# Mutating a minibinder against a YhcH/YjgK/YiaL family protein

Our target was a YhcH/YjgK/YiaL family protein from Selenomonadaceae.

Target sequence: MIYGSIYHEKTYAFLPPRVQQALAFARTHDLAALPKGRNDIDGENVYVNIAHYTTGERSEKIWEAHRAYIDIHVLAEGTEKIDVSLIERMQTHPYEEDKDYVPADGAVTQTTIMRPGDFLICYPEDVHRSGVKVDEAAPLKKGIFKIRVE

Starting minibinder: DVEFLLRLARLLKRAMERGTIDDDGAHNVAAFLIKEFYKYLERNPGDREASEAVQELASVLPI

Backbone model:
Amino acid sequence: MIYGSIYHEKTYAFLPPRVQQALAFARTHDLAALPKGRNDIDGENVYVNIAHYTTGERSEKIWEAHRAYIDIHVLAEGTEKIDVSLIERMQTHPYEEDKDYVPADGAVTQTTIMRPGDFLICYPEDVHRSGVKVDEAAPLKKGIFKIRVE
Amino acid sequence: DVEFLLRLARLLKRAMERGTIDDDGAHNVAAFLIKEFYKYLERNPGDREASEAVQELASVLPI
């Protein structure tokens, strides 16, 4: 996983072109103003899902991983904790291909507090649980960029 | 009990179709049911009806 800021362009210039395309889109668009759901950037290769939801307890959220796509979570409004554990440390269930969803369960090994402009890149090995409240349950708006794995 | 979980999954689907549950509520119920179904499926891995219910519930989540 990689945690950073969308505004630190030089620091992350080493990342692949499609990741750069997603981060550049995040810098040049108001993600909170985009329509909820899928917004295409480069067909099936790069798109962003705009999500609005309320943060909550860990027990109310699921663990997930993806095989076909890399996730880049970018906070537009609000804050959340995103828990991460390596897939080798997790119990997984059968892959749901049409949703690109690997169900998982296990213990938290890392937690990132996300603020507006922060990004978190989750590769297929990065099992993550989004939407965990920082303090009190609160609404947020975010982009979940999907970058096709080659 | 798996029959109770299956009934709750059907109720969620109807509530979504009728617009009587909002997105946060639907996400929370789907997340809860998925977790309970996987506890059951660990002990009953061949239950196709439960496995199919999980597939349908996954479509509710913003994943």

Every structure here, and every gain, loss or tie, was a computational estimate rather than a measurement.

## E42Y and I63W

The first variant, E42Y with I63W, scored far below the starting design, which remained our reference, the best design so far. The binder's Glu42 had hydrogen-bonded to target Gln91, and its C-terminal Ile63 had rested against target Glu64 and Tyr101. The two aromatic replacements may have been too bulky, but no reliable pose emerged to show it.

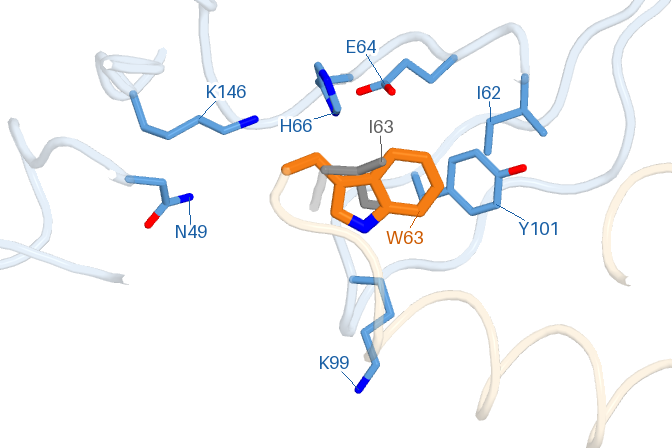
I63W near target Glu64, Tyr101 and Lys146, with the old side chain gray, the new one orange and target residues blue. Only one of the repeated predictions is pictured each time, with dashes for its possible hydrogen bonds; the description keeps to bonds found in a majority of the models.

## Q55G and I63L

Q55G with I63L was predicted to improve binding. In helix 3, glycine gave up most of Gln55's contact with target Glu96. Leu63 kept the packing against target Glu64 and Tyr101, and its backbone gained a hydrogen bond to target Lys146. Leucine's different branching may have seated the terminus better, though neither mutation was tested alone. This became the reference.

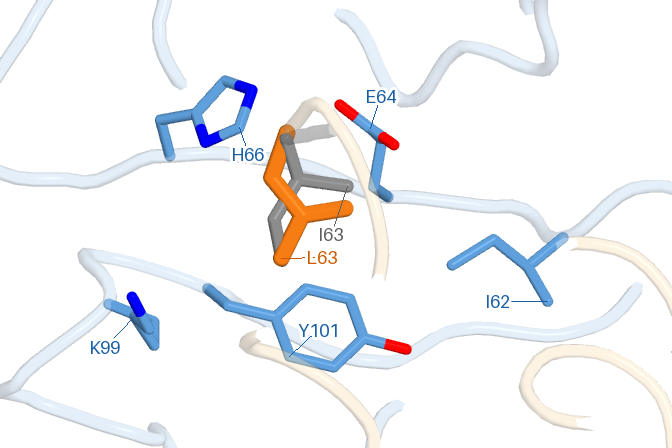
I63L beside target Ile62, Glu64 and Tyr101.

## D24E and V54I

With D24E and V54I, predicted affinity fell sharply. Asp24, in helix 2, had lain against target Thr54, hydrogen-bonding to both its side chain and backbone, while binder Val54 only grazed target Glu96. An extra methylene could have spoiled those hydrogen bonds, but the variant had no dependable pose to inspect.

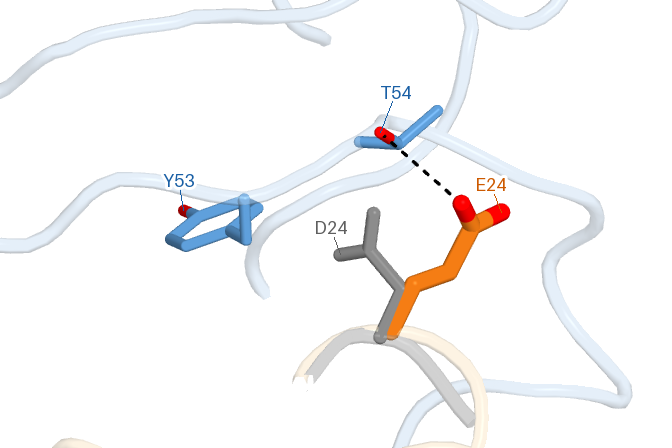
D24E beside target Tyr53 and Thr54.

## A31F and I34V

The predicted effect of A31F with I34V was strongly negative. Both sites, in helix 2, had made only light contact: Ala31 with target Glu60 and Ile62, and Ile34 with target Tyr101. The complex could not be modelled with confidence, so crowding by the phenyl ring remained a guess.

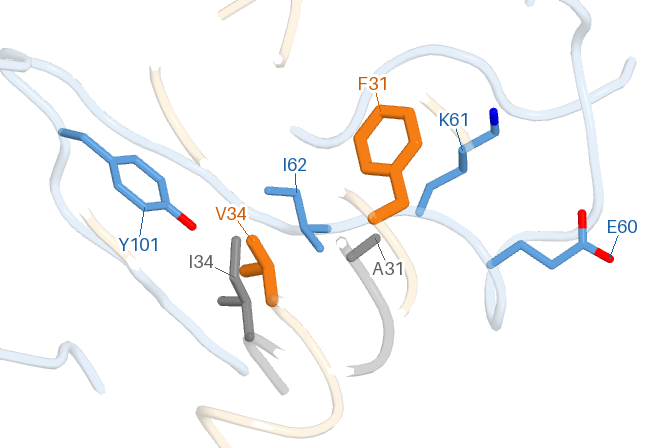
A31F and I34V near target Glu60, Lys61, Ile62 and Tyr101.

## D24Q and L63F

D24Q with L63F scored far below the reference. Gln24 kept the hydrogen bond to the backbone of target Thr54 but lost the one to its side chain. Phe63 touched more of the target, adding Ile62 and His66, while its backbone hydrogen bond moved from Lys146 to Asn49. So broader contact did not ensure a better prediction.

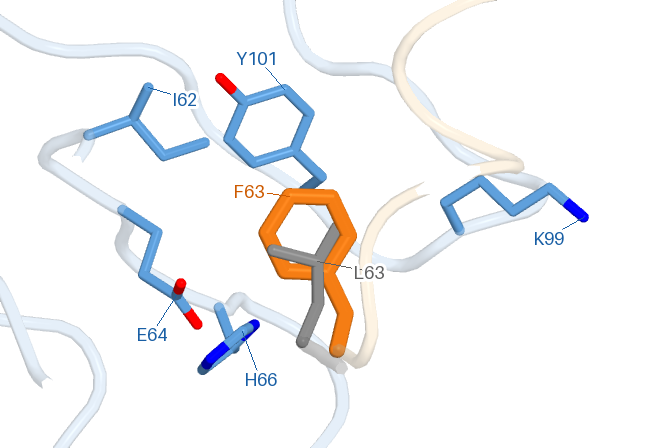
L63F among target Ile62, Glu64, His66 and Tyr101.

## A31K and Y38D

Combining A31K and Y38D was predicted to impair binding severely, and left the pose uncertain. Tyr38, in helix 2, had covered target His93 and Pro103 and hydrogen-bonded to Glu96. Aspartate would offer little nonpolar surface and bring a like charge toward Glu96, while lysine at 31 might repel target Lys61.

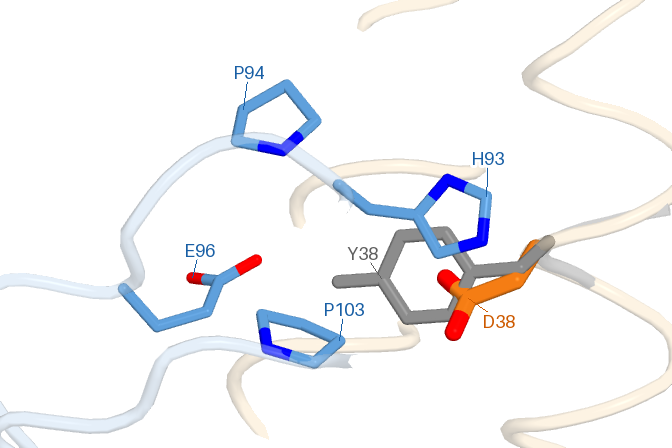
Y38D near target His93, Glu96 and Pro103, with the variant laid onto the earlier design's pose.

## A31R and L61I

Predicted affinity fell with A31R and L61I. Arg31 reached target Lys61 and Ile62, but that put two positive charges close together. In the binder's tail, Ile61 retained little of leucine's contact with target Ile62, and neighbouring Pro62 came off target Tyr53. Repulsion and looser packing could both have contributed.

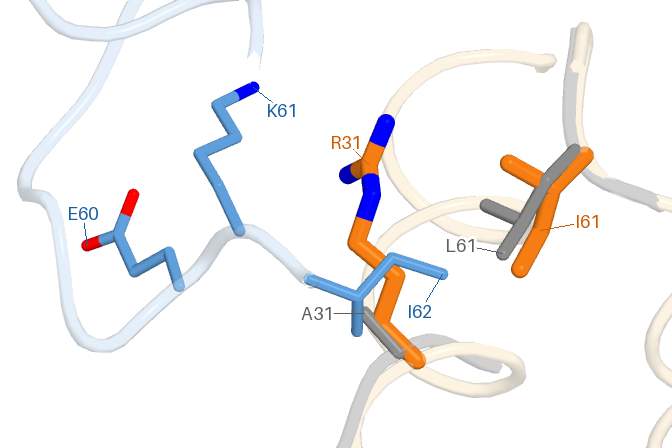
A31R and L61I near target Glu60, Lys61 and Ile62.

## H27M and E42S

H27M with E42S, both in helix 2, scored above the reference. His27 had brushed target Tyr53, and the flexible, nonpolar methionine brushed both His52 and Tyr53. Ser42 made no lasting contact, giving up glutamate's hydrogen bond to target Gln91 and its packing on His93. These contacts did not readily explain the gain. Both mutations were carried forward.

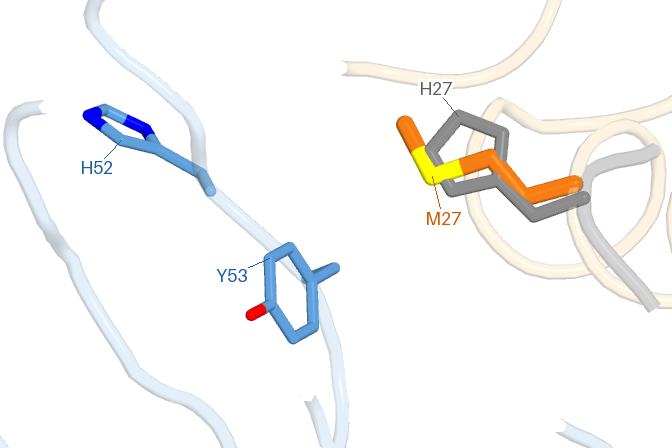
H27M beside target His52 and Tyr53.

## A31R and A58N

For A31R with A58N, the predicted effect was large and negative. Arg31 again sat close to target Lys61, while Asn58, in helix 3, lay against target Tyr101 as alanine had. Elsewhere, binder Ser59, Pro62 and Leu63 lost their packing on target Lys99, Tyr53 and Glu64, respectively. Both Arg31 variants had lost that proline contact, hinting that arginine disturbed the tail.

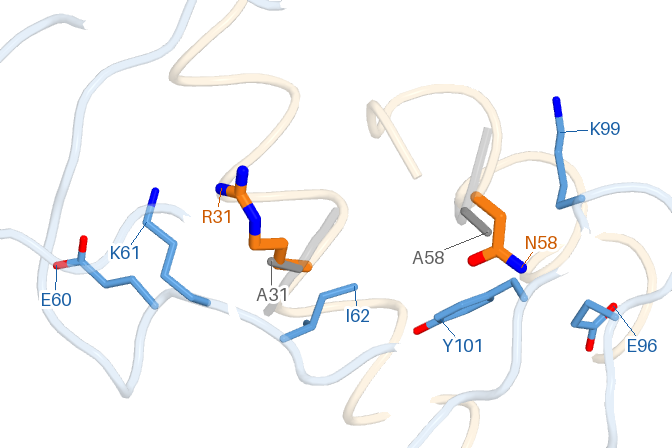
A31R and A58N near target Lys61, Ile62, Lys99 and Tyr101.

## N28E and L63K

N28E with L63K sent predicted affinity steeply down. Asn28, in helix 2, had just touched target Lys61, whereas glutamate approached the like charge of target Glu60. Lys63 kept the backbone hydrogen bond to target Lys146 but lost the packing on Glu64 and Tyr101. That bond was evidently not enough to offset the other changes.

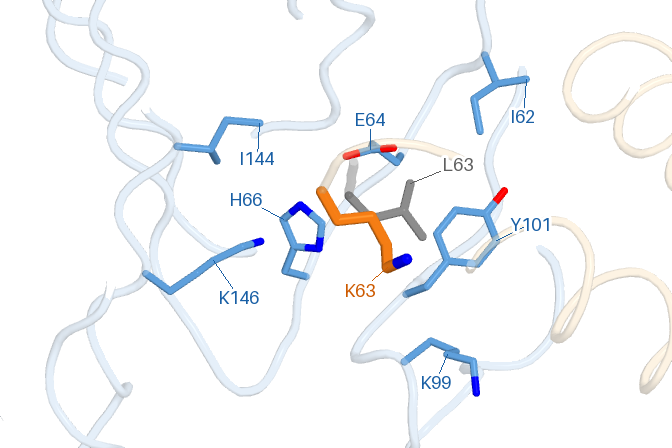
L63K near target Glu64, Tyr101 and Lys146.

## F4E and N28K

F4E with N28K scored about level with the reference, which we kept. Position 4, in helix 1, had no steady contact with the target before or after. Lys28 settled against target Glu60, a seemingly suitable charge pairing, yet no net benefit appeared.

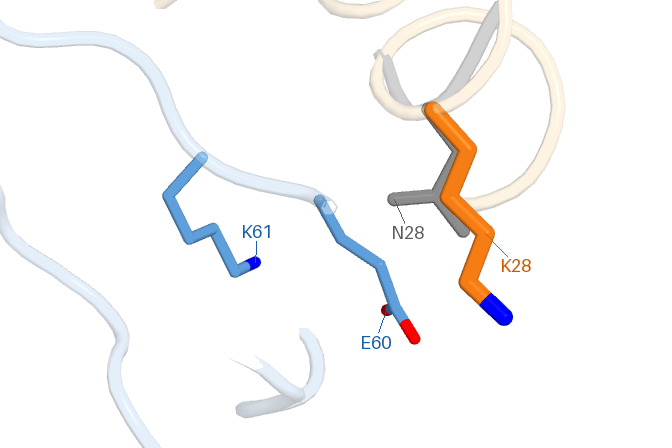
N28K beside target Glu60 and Lys61.

## Y38R and L63S

Together, Y38R and L63S were predicted to impair binding greatly. Tyr38 had packed on target His93 and Pro103, and Leu63 on target Glu64 and Tyr101. A charged residue and a small polar one plausibly weakened both patches at once, though no trustworthy pose was available to confirm this.

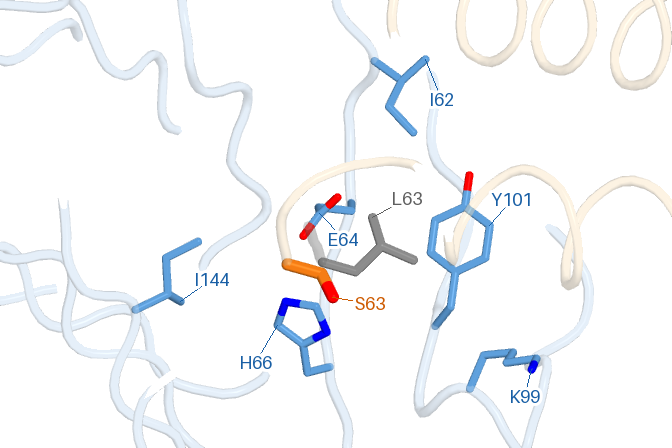
L63S near target Ile62, Glu64 and Tyr101.

## K35L and P62A

The K35L and P62A variant scored far below the reference. In helix 2, Lys35 had hydrogen-bonded to the backbone of target Ser59 and Lys61. Leucine lost those bonds and packed on target Glu60 and Ile62, and binder Ile34 also gained contact with Ile62. In the tail, Pro62 had sat against target Ala51 and Tyr53, whereas alanine made only glancing contacts. Losing the rigid proline ring was a plausible cost, though it was not isolated.

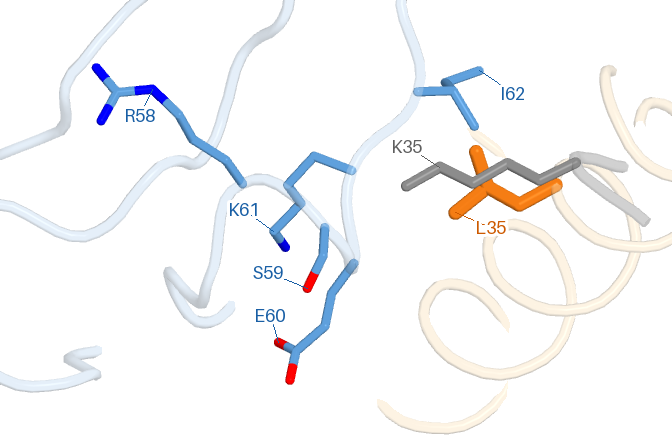
K35L beside target Ser59, Glu60, Lys61 and Ile62.

## K35I and Y38L

With K35I and Y38L, predicted affinity rose, giving us a new reference. Ile35 traded lysine's hydrogen bonds for packing on target Glu60 and Ile62, much as leucine had, but here the binder's Pro62 was intact. Leu38 still covered target His93 and Pro103, without tyrosine's hydrogen bond to Glu96.

Other binder residues adjusted. Ile34 met target Ile62, Ser42 hydrogen-bonded to target Gln91, and Asp24 lost packing on target Tyr53 and Thr54. Nonpolar contact seemed able to make up for the missing hydrogen bonds.

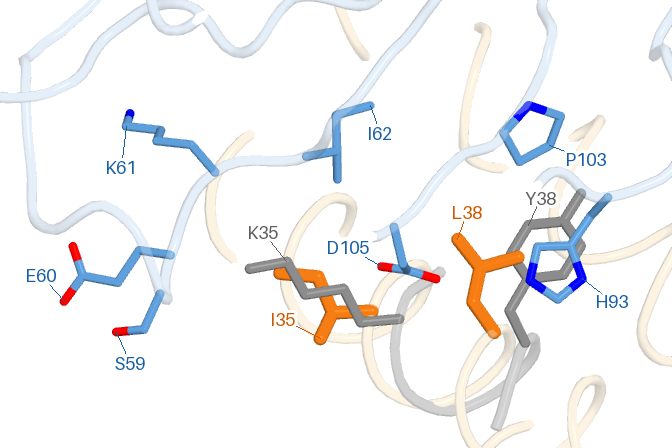
K35I and Y38L near target Glu60, Ile62, His93 and Pro103.

## E56Q and S59D

The predicted effect of E56Q with S59D, both in helix 3, was strongly negative, and the binder took a different pose. Position 56 made no steady contact in either form. Binder Ser59 had rested against target Lys99, and although aspartate might seem a natural partner for lysine, it held no contact with the target.

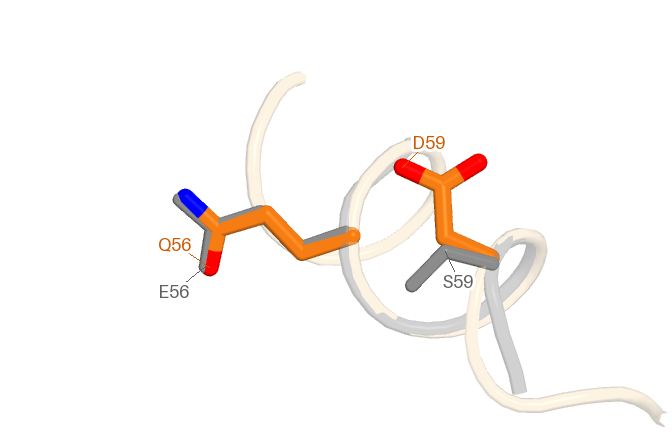
S59D and E56Q, with the old binder laid onto the new pose and no target residue close enough to draw.

## S51W and S59D

S51W with S59D also scored far below the reference. The pose changed again: Trp51 lost serine's faint contact with target Glu96, and Asp59 found no partner. As the shared mutation, S59D was the likelier cause, perhaps because aspartate is poorly suited to a helix's C-terminal end.

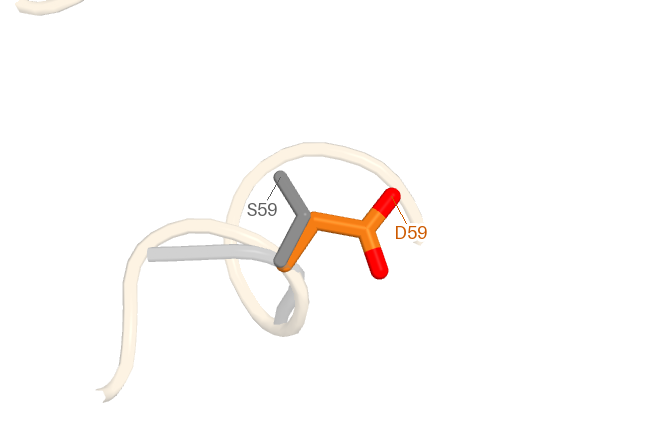
S59D, with the old binder laid onto the new pose and no target residue near enough to show.

## N28R and V60I

Predicted affinity dropped sharply with N28R and V60I, and the binder was repositioned. Arg28 lacked even asparagine's light touch on target Lys61, and binder position 60, in helix 3, had no stable contact before or after. So small a change in contacts did not explain the loss.

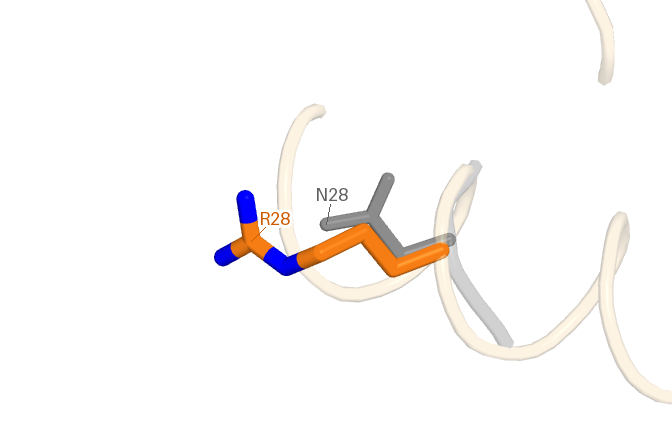
N28R, with the old binder laid onto the new pose and no target residue within drawing range.

## I35K and S42Q

I35K with S42Q left predicted affinity essentially unchanged, and the reference stood. Lys35 recovered its hydrogen bonds to the backbone of target Ser59 and Lys61, while Gln42 bonded to target Gln91 as serine had. Binder Asp24 regained packing on target Thr54. This suggested that the earlier gain owed more to Leu38 than Ile35, although the change at 42 clouded the comparison.

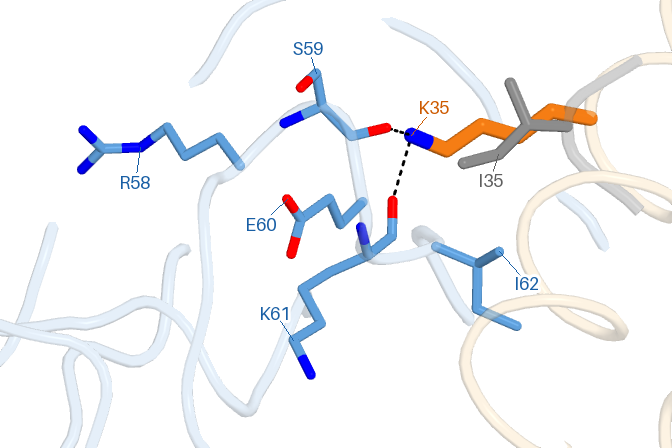
I35K beside target Ser59, Lys61 and Ile62.

## I35M and S59L

The predicted effect of I35M with S59L was neutral, so neither was kept. Met35 held on to target Glu60 but lost Ile62, and binder Asp24 again packed on target Thr54. Leu59 lay against target Lys99 as serine had, suggesting that this site could accept a larger, uncharged side chain.

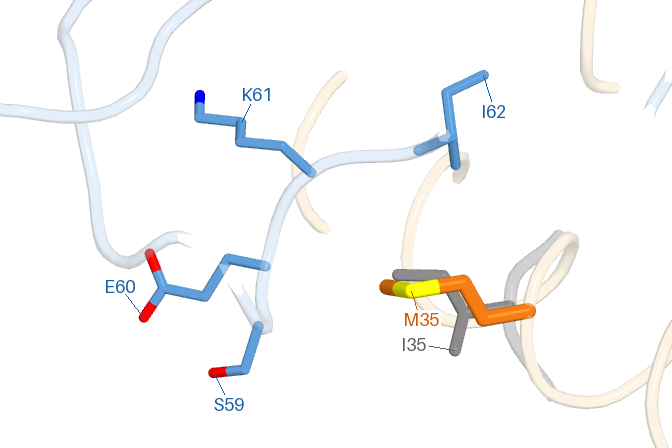
I35M beside target Glu60 and Ile62.

## The resulting design and what the target favors

The best design overall came from the K35I and Y38L variant, which also carried H27M, E42S, Q55G and I63L. It scored far above the start, with a confidently predicted interface.

Final sequence: DVEFLLRLARLLKRAMERGTIDDDGAMNVAAFLIIEFLKYLSRNPGDREASEAVGELASVLPL

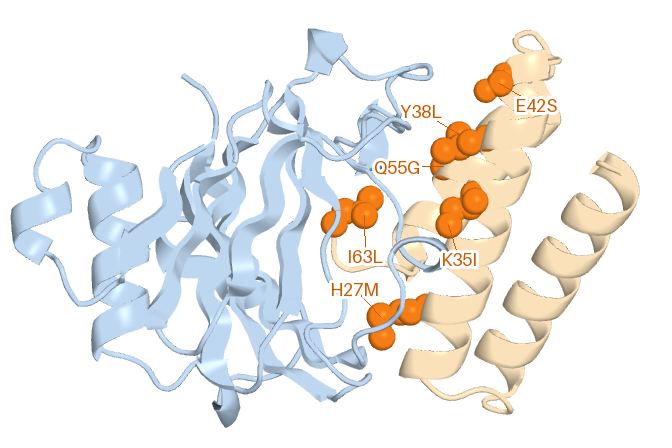
The final complex, with the target pale blue, the binder pale orange and side chains that differ from the start as orange spheres.

So what did the predictions favor? Since mutations came in pairs, each preference was an inference. Helix 2 began with acidic anchors: Asp23 formed a salt bridge with target Lys36, and Asp24 hydrogen-bonded to target Thr54. Nonpolar side chains followed, with Met27 on target Tyr53, Ile34 and Ile35 on target Ile62, and Leu38 on target His93 and Pro103. Position 35 also accepted lysine or methionine, and serine or glutamine at 42 could reach target Gln91.

In helix 3, the predictions favored alanine at 58 against target Tyr101 and an uncharged residue at 59 against target Lys99. The tail did best with Leu61 on target Ile62, Pro62 on target Ala51 and Tyr53, and Leu63 on target Glu64 and Tyr101, its backbone bonded to Lys146.

The predictions argued against lengthening Asp24, replacing Ala31 with a bulky or basic residue, putting glutamate or arginine at 28, placing charge at 38 or aspartate at 59, and removing Pro62. At position 63, they favored a medium-sized aliphatic side chain over aromatic, charged or small polar ones.